# Substitutions in a nanobody against the RimM PRC barrel

The target is the PRC barrel domain of ribosome maturation factor RimM from Lawsonia intracellularis. The binding site spans several strands and their neighbouring loops.

Target sequence: SNESYLCDLLGFSVVLDNTDEVIGKLEYVSFPGGQELWSIITPEGKEVLLPAIPEFVLEVDTNAQLIRINPPKGL

Starting nanobody sequence: QVQLQESGGGLVQAGGSLRLSCAASGFTGIFDFMGWYRQAPGKEREFVAAILKDGTEMYADSVKGRFTISRDNAKNTVYLQMNSLKPEDTAVYYCAADHKSGSYYDDYWGQGTQVTVSS

Folding the sequences together gives this model.
Amino acid sequence: SNESYLCDLLGFSVVLDNTDEVIGKLEYVSFPGGQELWSIITPEGKEVLLPAIPEFVLEVDTNAQLIRINPPKGL
Amino acid sequence: QVQLQESGGGLVQAGGSLRLSCAASGFTGIFDFMGWYRQAPGKEREFVAAILKDGTEMYADSVKGRFTISRDNAKNTVYLQMNSLKPEDTAVYYCAADHKSGSYYDDYWGQGTQVTVSS
């Protein structure tokens, strides 16, 4: 169920909520401690690891294939 | 073979401090992600704090300014300094780690350590 839904999100564009800047694409999801950890790959090939909690992941738009995030400062 | 071992939990009065440690054994590299999650009775496990391989620190809003995460890569150990503890911080705290192996991640977690904050 949740894993099936998450597989559908792979490849979605990830954008910053405040600027609409494209961070990258959701490449992989892992589950340390049973909680979603998202691997986002930037266009430069850098990996950004982000816990998928409501404080960080604000919106998933399946029609636009977009994910809006508010990550910790410095990402 | 990889094992995460938490320590440092206990009973403390509100306003007090605790330092949690999590040591990894059976792993020779540097984890891409090391962090802490917690679970209070009757609640879902929630993210607390994490530190990435490059040193980037992440905190849940509920602990920002009170908790500090750090890591010692030589010992494969992550620490959580918890200050200004509140009864709401009462939970089992779980250490978690993640390592990229080729095109996928190996994820690990420990057995947990109890933190009880009395009012």
């Amino acid at each position: 169920s949740n894993e099936s839904y998450l597989c559908d999100l792979l490849g979605f564009s990830v954008v910053l909520d405040n600027t609409d800047e494209v961070i990258g694409k959701l490449e992989y999801v892992s589950f340390p401690g049973g909680q979603e950890l998202w691997s986002i790959i930037t266009p430069e090939g850098k990996e950004v690891l982000l816990p998928a909690i409501p404080e960080f992941v604000l919106e998933v738009d399946t029609n636009a294939q977009l994910i809006r995030i508010n990550p910790p400062k410095g990402l | 073979q990889v094992q995460l071992q938490e320590s440092g939990g206990g009973l403390v009065q509100a306003g007090g401090s605790l330092r949690l440690s999590c040591a990894a054994s059976g792993f020779t590299g540097i984890f891409d992600f090391m962090g802490w999650y917690r679970q209070a009775p009757g609640k879902e496990r929630e993210f607390v704090a994490a530190i990435l391989k490059d040193g980037t620190e992440m905190y849940a809003d509920s602990v920002k300014g009170r908790f500090t995460i750090s890591r010692d890569n030589a010992k494969n150990t992550v620490y959580l300094q918890m200050n200004s503890l509140k009864p709401e911080d009462t939970a089992v705290y779980y250490c978690a780690a993640d390592h990229k192996s080729g095109s996928y991640y190996d994820d690990y977690w420990g057995q947990g350590t109890q933190v009880t904050v009395s009012s």

These binders have never been made or assayed, and all structures and binding effects are computed. Numbering is sequential along each chain, not by an antibody scheme. Each trial is compared with the parent sequence, meaning the best design so far.

## Trial 1: T56L

Problem: What happens when leucine replaces threonine 56 in CDR2?

Solution: T56L is predicted to bind better and is carried forward. Threonine only grazes target L75, whereas leucine rests against both G74 and L75. The longer, nonpolar side chain probably covers this loop more fully.

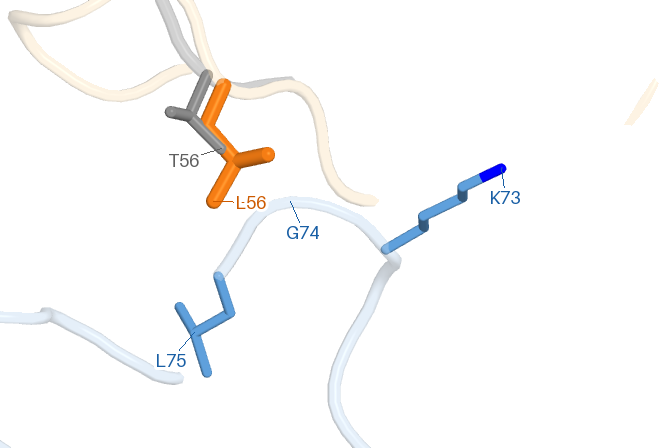
T56L near target K73, G74 and L75, with the old side chain gray, the new one orange and target residues blue. Here and below, any dashes link polar atoms that lie close in one sampled model; only those that persist from model to model count as bonds in the text.

## Trial 2: M58V

Problem: How does valine compare with methionine at CDR2 position 58?

Solution: M58V is predicted to bind far worse, so methionine stays. It lies against target P51, F56 and P72, while the variant cannot be placed reliably. Short, branched valine may be unable to reach across this hydrophobic patch.

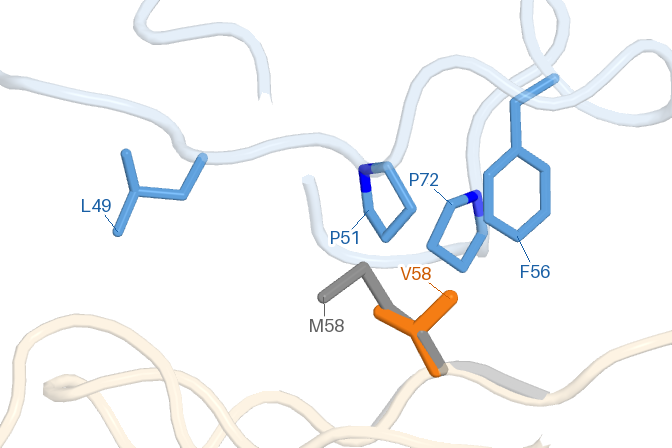
M58V overlaid on the parent pose, with target L49, P51, F56 and P72.

## Trial 3: L56H

Problem: What does histidine do in place of leucine at CDR2 position 56?

Solution: With L56H, the nanobody is predicted to bind worse, and leucine is kept. Histidine retains the contacts with target G74 and L75, reaches P72 and hydrogen-bonds to the K73 backbone. These additions apparently fail to make up for leucine's nonpolar surface.

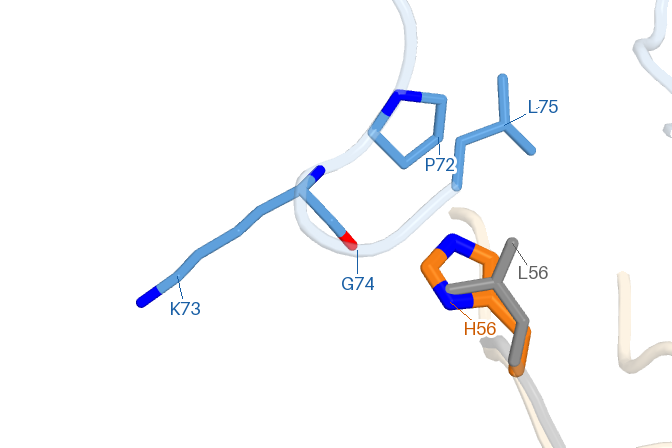
L56H beside target P72, K73, G74 and L75.

## Trial 4: D107Q

Problem: What follows when CDR3 aspartate 107 becomes glutamine?

Solution: D107Q is predicted to bind far worse and is dropped. Aspartate fits against target S30, F31 and P32 and hydrogen-bonds to the F31 backbone. Glutamine yields no dependable complex, suggesting that this bond needs aspartate's shorter reach or its charge.

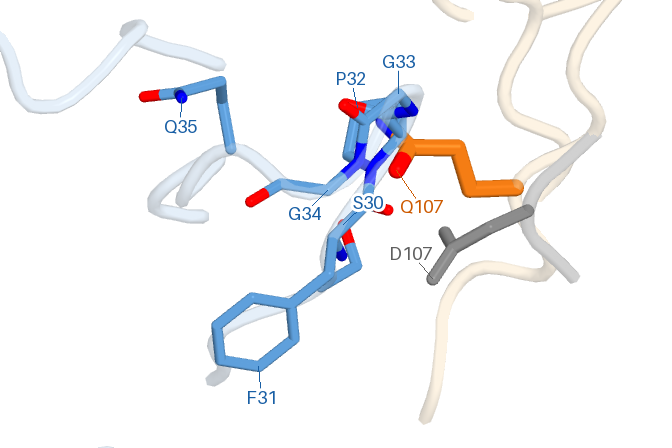
D107Q superimposed on the parent pose, with target S30 through Q35.

## Trial 5: F33L

Problem: How does leucine fare in place of phenylalanine 33 in CDR1?

Solution: The F33L variant is predicted to bind far worse, leaving the parent sequence unchanged. Phenylalanine meets target P32, L37 and P51, but with leucine the nanobody's placement is uncertain. Hydrophobicity alone seems insufficient without a broad, flat ring.

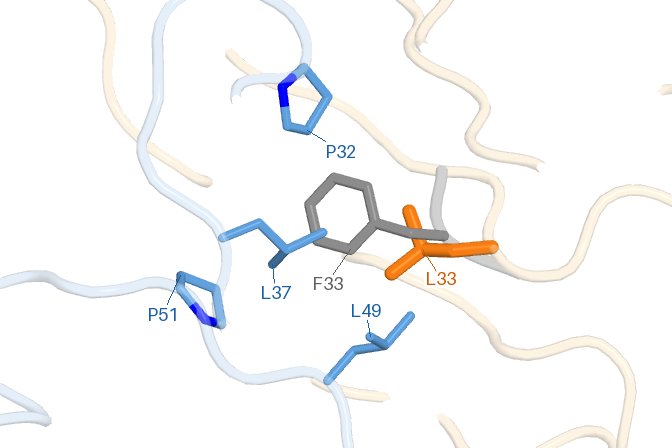
F33L with target P32, L37, L49 and P51.

## Trial 6: A96T

Problem: What if alanine 96, at the base of CDR3, becomes threonine?

Solution: A96T is predicted to bind worse, so alanine remains. Both residues touch target P32, but with threonine, binder F33 loses its own contact with that proline. The added bulk may disturb the ring's fit.

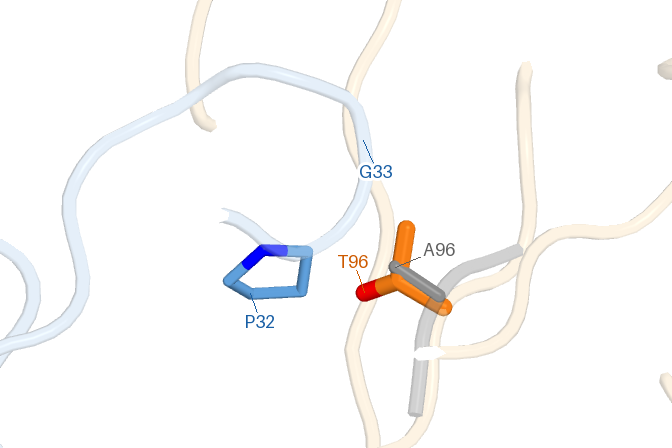
A96T next to target P32 and G33.

## Trial 7: F33Y

Problem: What is the effect of adding a hydroxyl to the ring at CDR1 position 33?

Solution: F33Y is predicted to bind better and joins the parent sequence. Like phenylalanine, tyrosine sits against target P32, L37 and P51. The aromatic packing survives, but the unchanged contacts do not explain the gain.

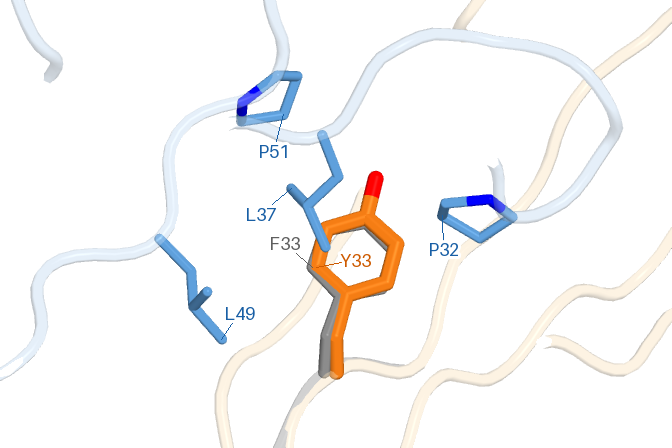
F33Y among target P32, L37, L49 and P51.

## Trial 8: Y33V

Problem: What happens with valine at this same CDR1 position?

Solution: Y33V is predicted to bind far worse, and tyrosine stays. Where the ring spans target P32, L37 and P51, valine gives no trustworthy arrangement. Together with the leucine result, this points to a need for an aromatic side chain.

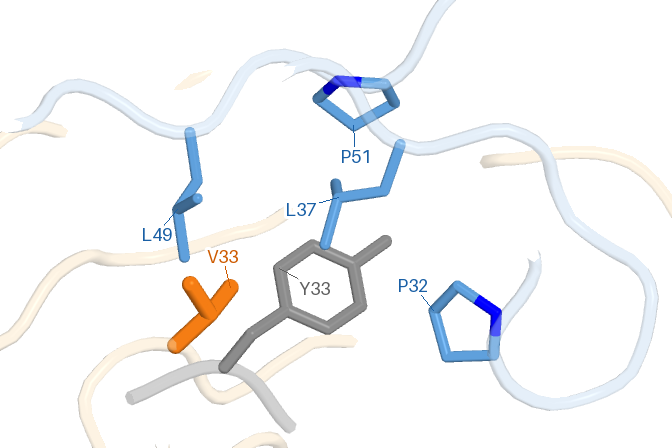
Y33V with target P32, L37, L49 and P51.

## Trial 9: S103G

Problem: What comes of exchanging CDR3 serine 103 for glycine?

Solution: S103G is predicted to bind about as well as the parent sequence, which keeps serine. Serine only brushes target Y28, and glycine makes no lasting contact with the target. This side chain probably contributes little.

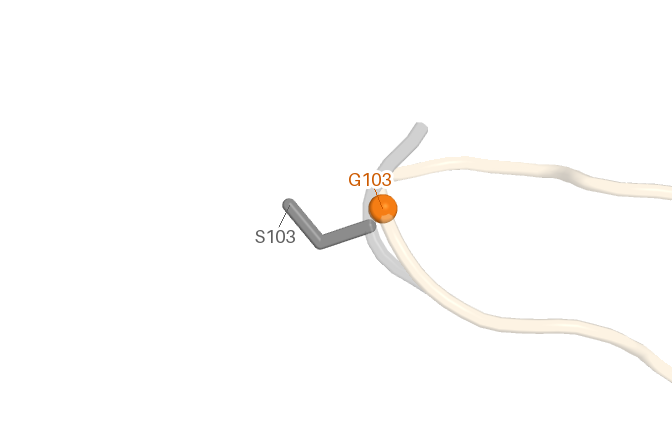
A close-up of S103G.

## Trial 10: L52N

Problem: How does asparagine compare with leucine at CDR2 position 52?

Solution: With L52N, the nanobody is predicted to bind far worse, so leucine is retained. It leans on target L49, whereas the variant has no well-defined position on the target. A polar amide is probably a poor partner for that hydrophobic strand residue.

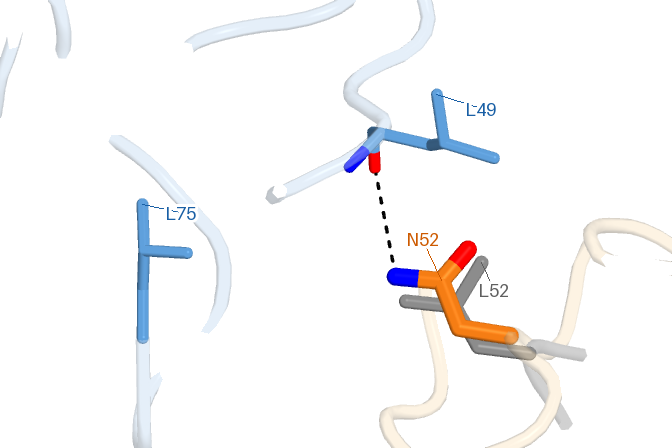
L52N near target L49 and L75.

## Trial 11: Y105V

Problem: What if CDR3 tyrosine 105 becomes valine?

Solution: Y105V is predicted to bind worse and is set aside. Tyrosine lies along target Y28, S30 and L49 and hydrogen-bonds to S39 and E47. Valine touches only Y28, which binder K100 now also meets. It seems too short to reach the rest and has no polar tip.

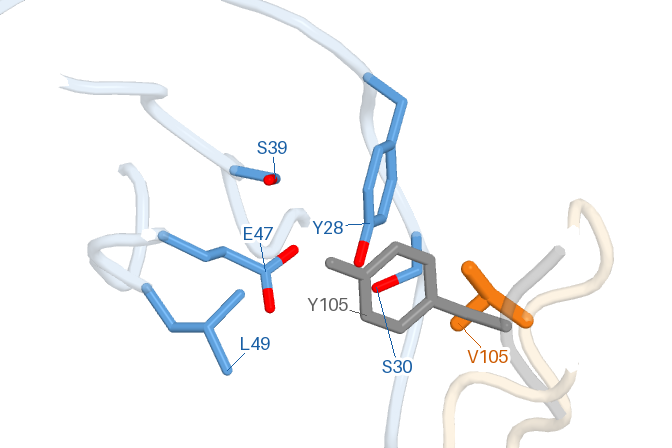
Y105V with target Y28, S30, S39, E47 and L49.

## Trial 12: Y105R

Problem: What if the same tyrosine becomes arginine?

Solution: Y105R is predicted to bind better and is adopted. Arginine preserves the packing against target Y28, S30 and L49, and trades the hydrogen bonds to S39 and E47 for a salt bridge with E47. Binder Y104 also gains contact with target Y28. A long side chain with a positive tip appears to suit these strands.

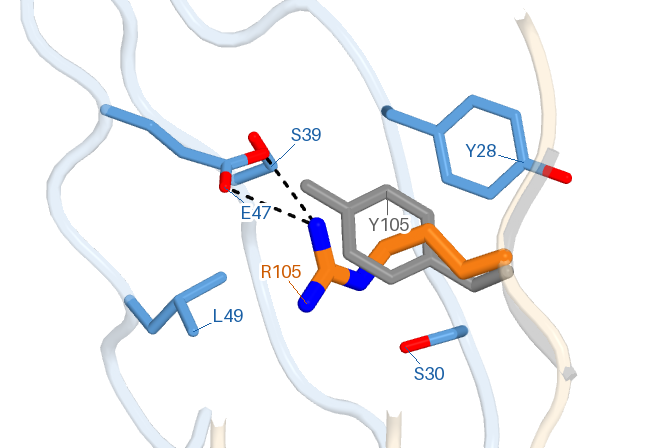
Y105R with target Y28, S30, S39, E47 and L49.

## Trial 13: Y104N

Problem: How does asparagine fare in place of the neighbouring CDR3 tyrosine 104?

Solution: Predicted binding is essentially unchanged by Y104N, and tyrosine stays. Packing against target Y28 gives way to a hydrogen bond with the same residue. The two interactions may be of similar value, or both may matter little.

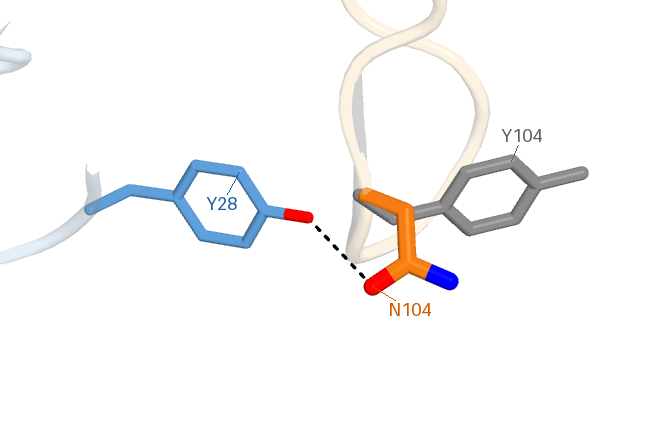
Y104N beside target Y28.

## Trial 14: R105N

Problem: What does asparagine do in place of CDR3 arginine 105?

Solution: The R105N variant is predicted to bind worse, so arginine remains. Asparagine keeps contact with target Y28 but loses S30, L49 and the salt bridge to E47. Binder K100 pairs with target E47 instead, which suggests that arginine's reach and packing matter as well as its charge.

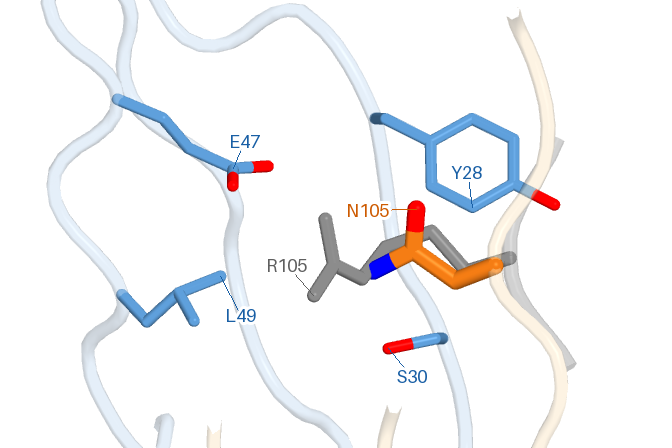
R105N near target Y28, S30, E47 and L49.

## Trial 15: D98H

Problem: What follows when histidine replaces aspartate 98 in CDR3?

Solution: D98H is predicted to bind better and enters the parent sequence. Histidine keeps the hydrogen bond to target S30 and the contact with L37, while exchanging P32 for L49. Elsewhere, binder Y104 loses target Y28, and binder R105 loses target L49. The gain may come from placing a ring against the leucines, or from removing a negative charge facing an acidic target.

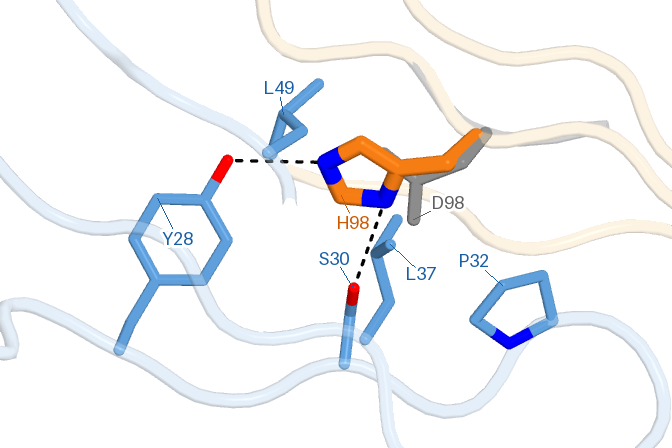
D98H with target Y28, S30, P32, L37 and L49.

## Trial 16: H98R

Problem: How does arginine compare with histidine at this CDR3 position?

Solution: H98R is predicted to bind worse and is not kept. Arginine retains the target S30 hydrogen bond and L49 contact, adding a hydrogen bond to S39 and a salt bridge with E47, which binder K100 now also touches. However, it loses target L37, and binder Y33 loses target P51. The lost hydrophobic packing may outweigh the polar gains.

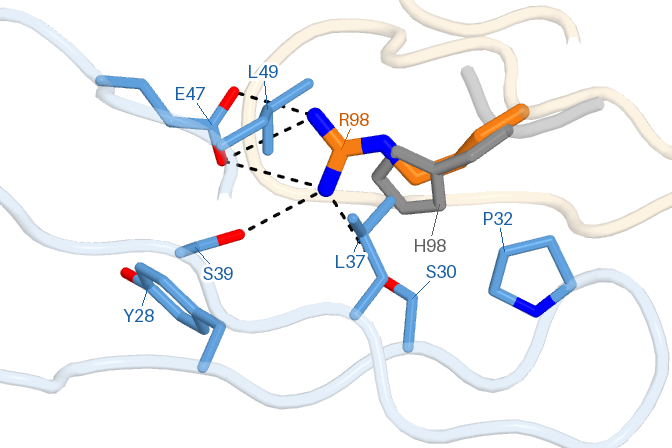
H98R among target S30, L37, S39, E47 and L49.

## Trial 17: Y33F

Problem: What happens if CDR1 position 33 now returns to phenylalanine?

Solution: Y33F is predicted to bind about equally well, so tyrosine is retained. Either ring contacts target P32, L37 and P51. Tyrosine's earlier advantage does not show in this parent sequence, and the contacts do not say why.

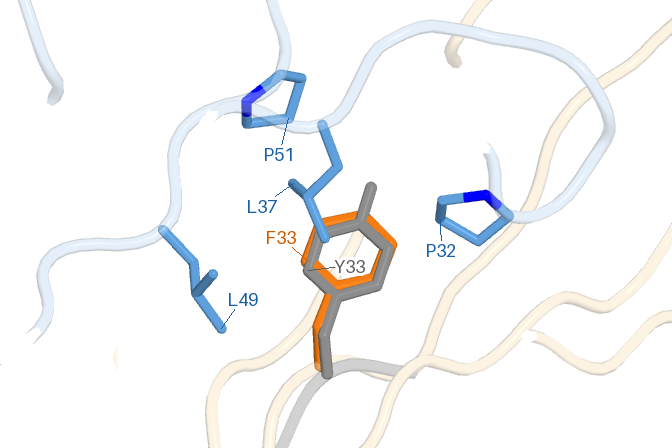
Y33F with target P32, L37, L49 and P51.

## Trial 18: H98L

Problem: What is the effect of leucine at CDR3 position 98?

Solution: With H98L, the nanobody is predicted to bind worse, and histidine stays. Leucine still meets target L37 and L49 but cannot hydrogen-bond to S30. That loss probably outweighs any benefit near target E47, where binder K100 gains a contact and the like-charged binder D32 is no longer close.

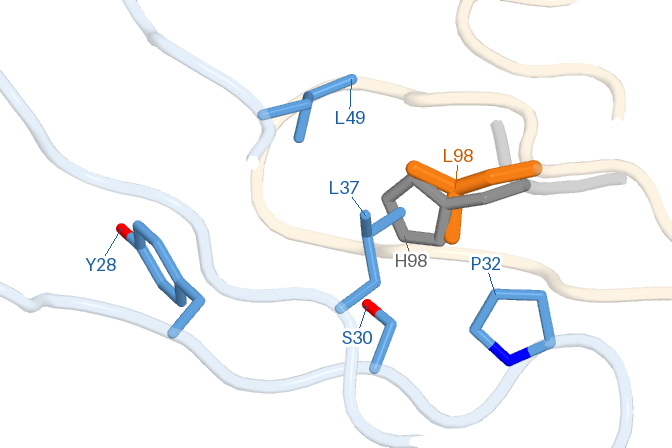
H98L near target Y28, S30, P32, L37 and L49.

## Trial 19: M58D

Problem: What if CDR2 methionine 58 becomes aspartate?

Solution: M58D is predicted to bind far worse and is discarded. Methionine nestles against target P51, F56 and P72, while aspartate produces no credible complex. Like valine it is short, and burying its charge in this patch is likely to be costly.

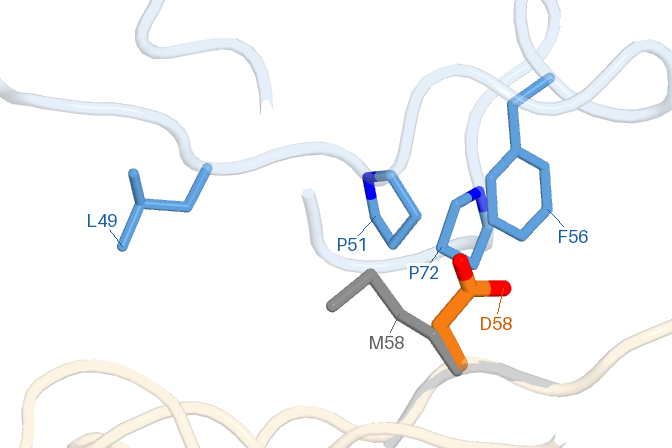
M58D overlaid on the parent pose, with target L49, P51, F56 and P72.

## The resulting design: T56L, F33Y, Y105R and D98H

The best design overall carries these four substitutions and is predicted to bind far better than the starting nanobody, with a confidently modelled interface.

Final sequence: QVQLQESGGGLVQAGGSLRLSCAASGFTGIFDYMGWYRQAPGKEREFVAAILKDGLEMYADSVKGRFTISRDNAKNTVYLQMNSLKPEDTAVYYCAAHHKSGSYRDDYWGQGTQVTVSS

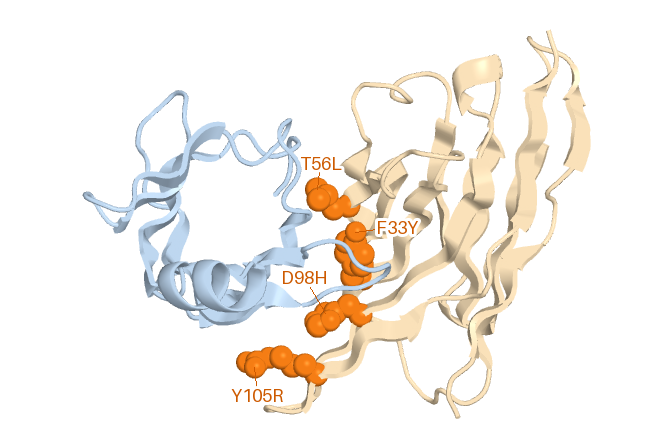
The whole final complex, with the target pale blue, the binder pale orange and the side chains changed from the start as orange spheres.

## What this target wants from a binder

The predictions favor nonpolar cover for the target's prolines and leucines. That means an aromatic ring at binder position 33 against target P32, L37 and P51, and methionine at 58 against target P51, F56 and P72. Leucines suit binder positions 52 and 56, and a small alanine suits 96. Binder framework residues Y37, R45, F47 and W109 also contact the target, though no trial varies them.

Among polar contacts, the predictions favor binder D107 bonding to the target F31 backbone, and binder H98 combining packing with a hydrogen bond to target S30. Binder position 105 prefers a long side chain with a polar tip, with arginine the best of those tried. In the final model, however, it retains only its contact with target Y28, so its salt bridge is uncertain. Binder positions 103 and 104 tolerate the substitutions tried.

The changes to avoid in the binder are aliphatic residues at 33, short ones at 58 or 105, more polar ones at 52 or 56, extra bulk at 96, arginine or leucine at 98, and glutamine at 107. A new hydrogen bond or salt bridge does not ensure better predicted binding, particularly when it comes at the expense of hydrophobic fit.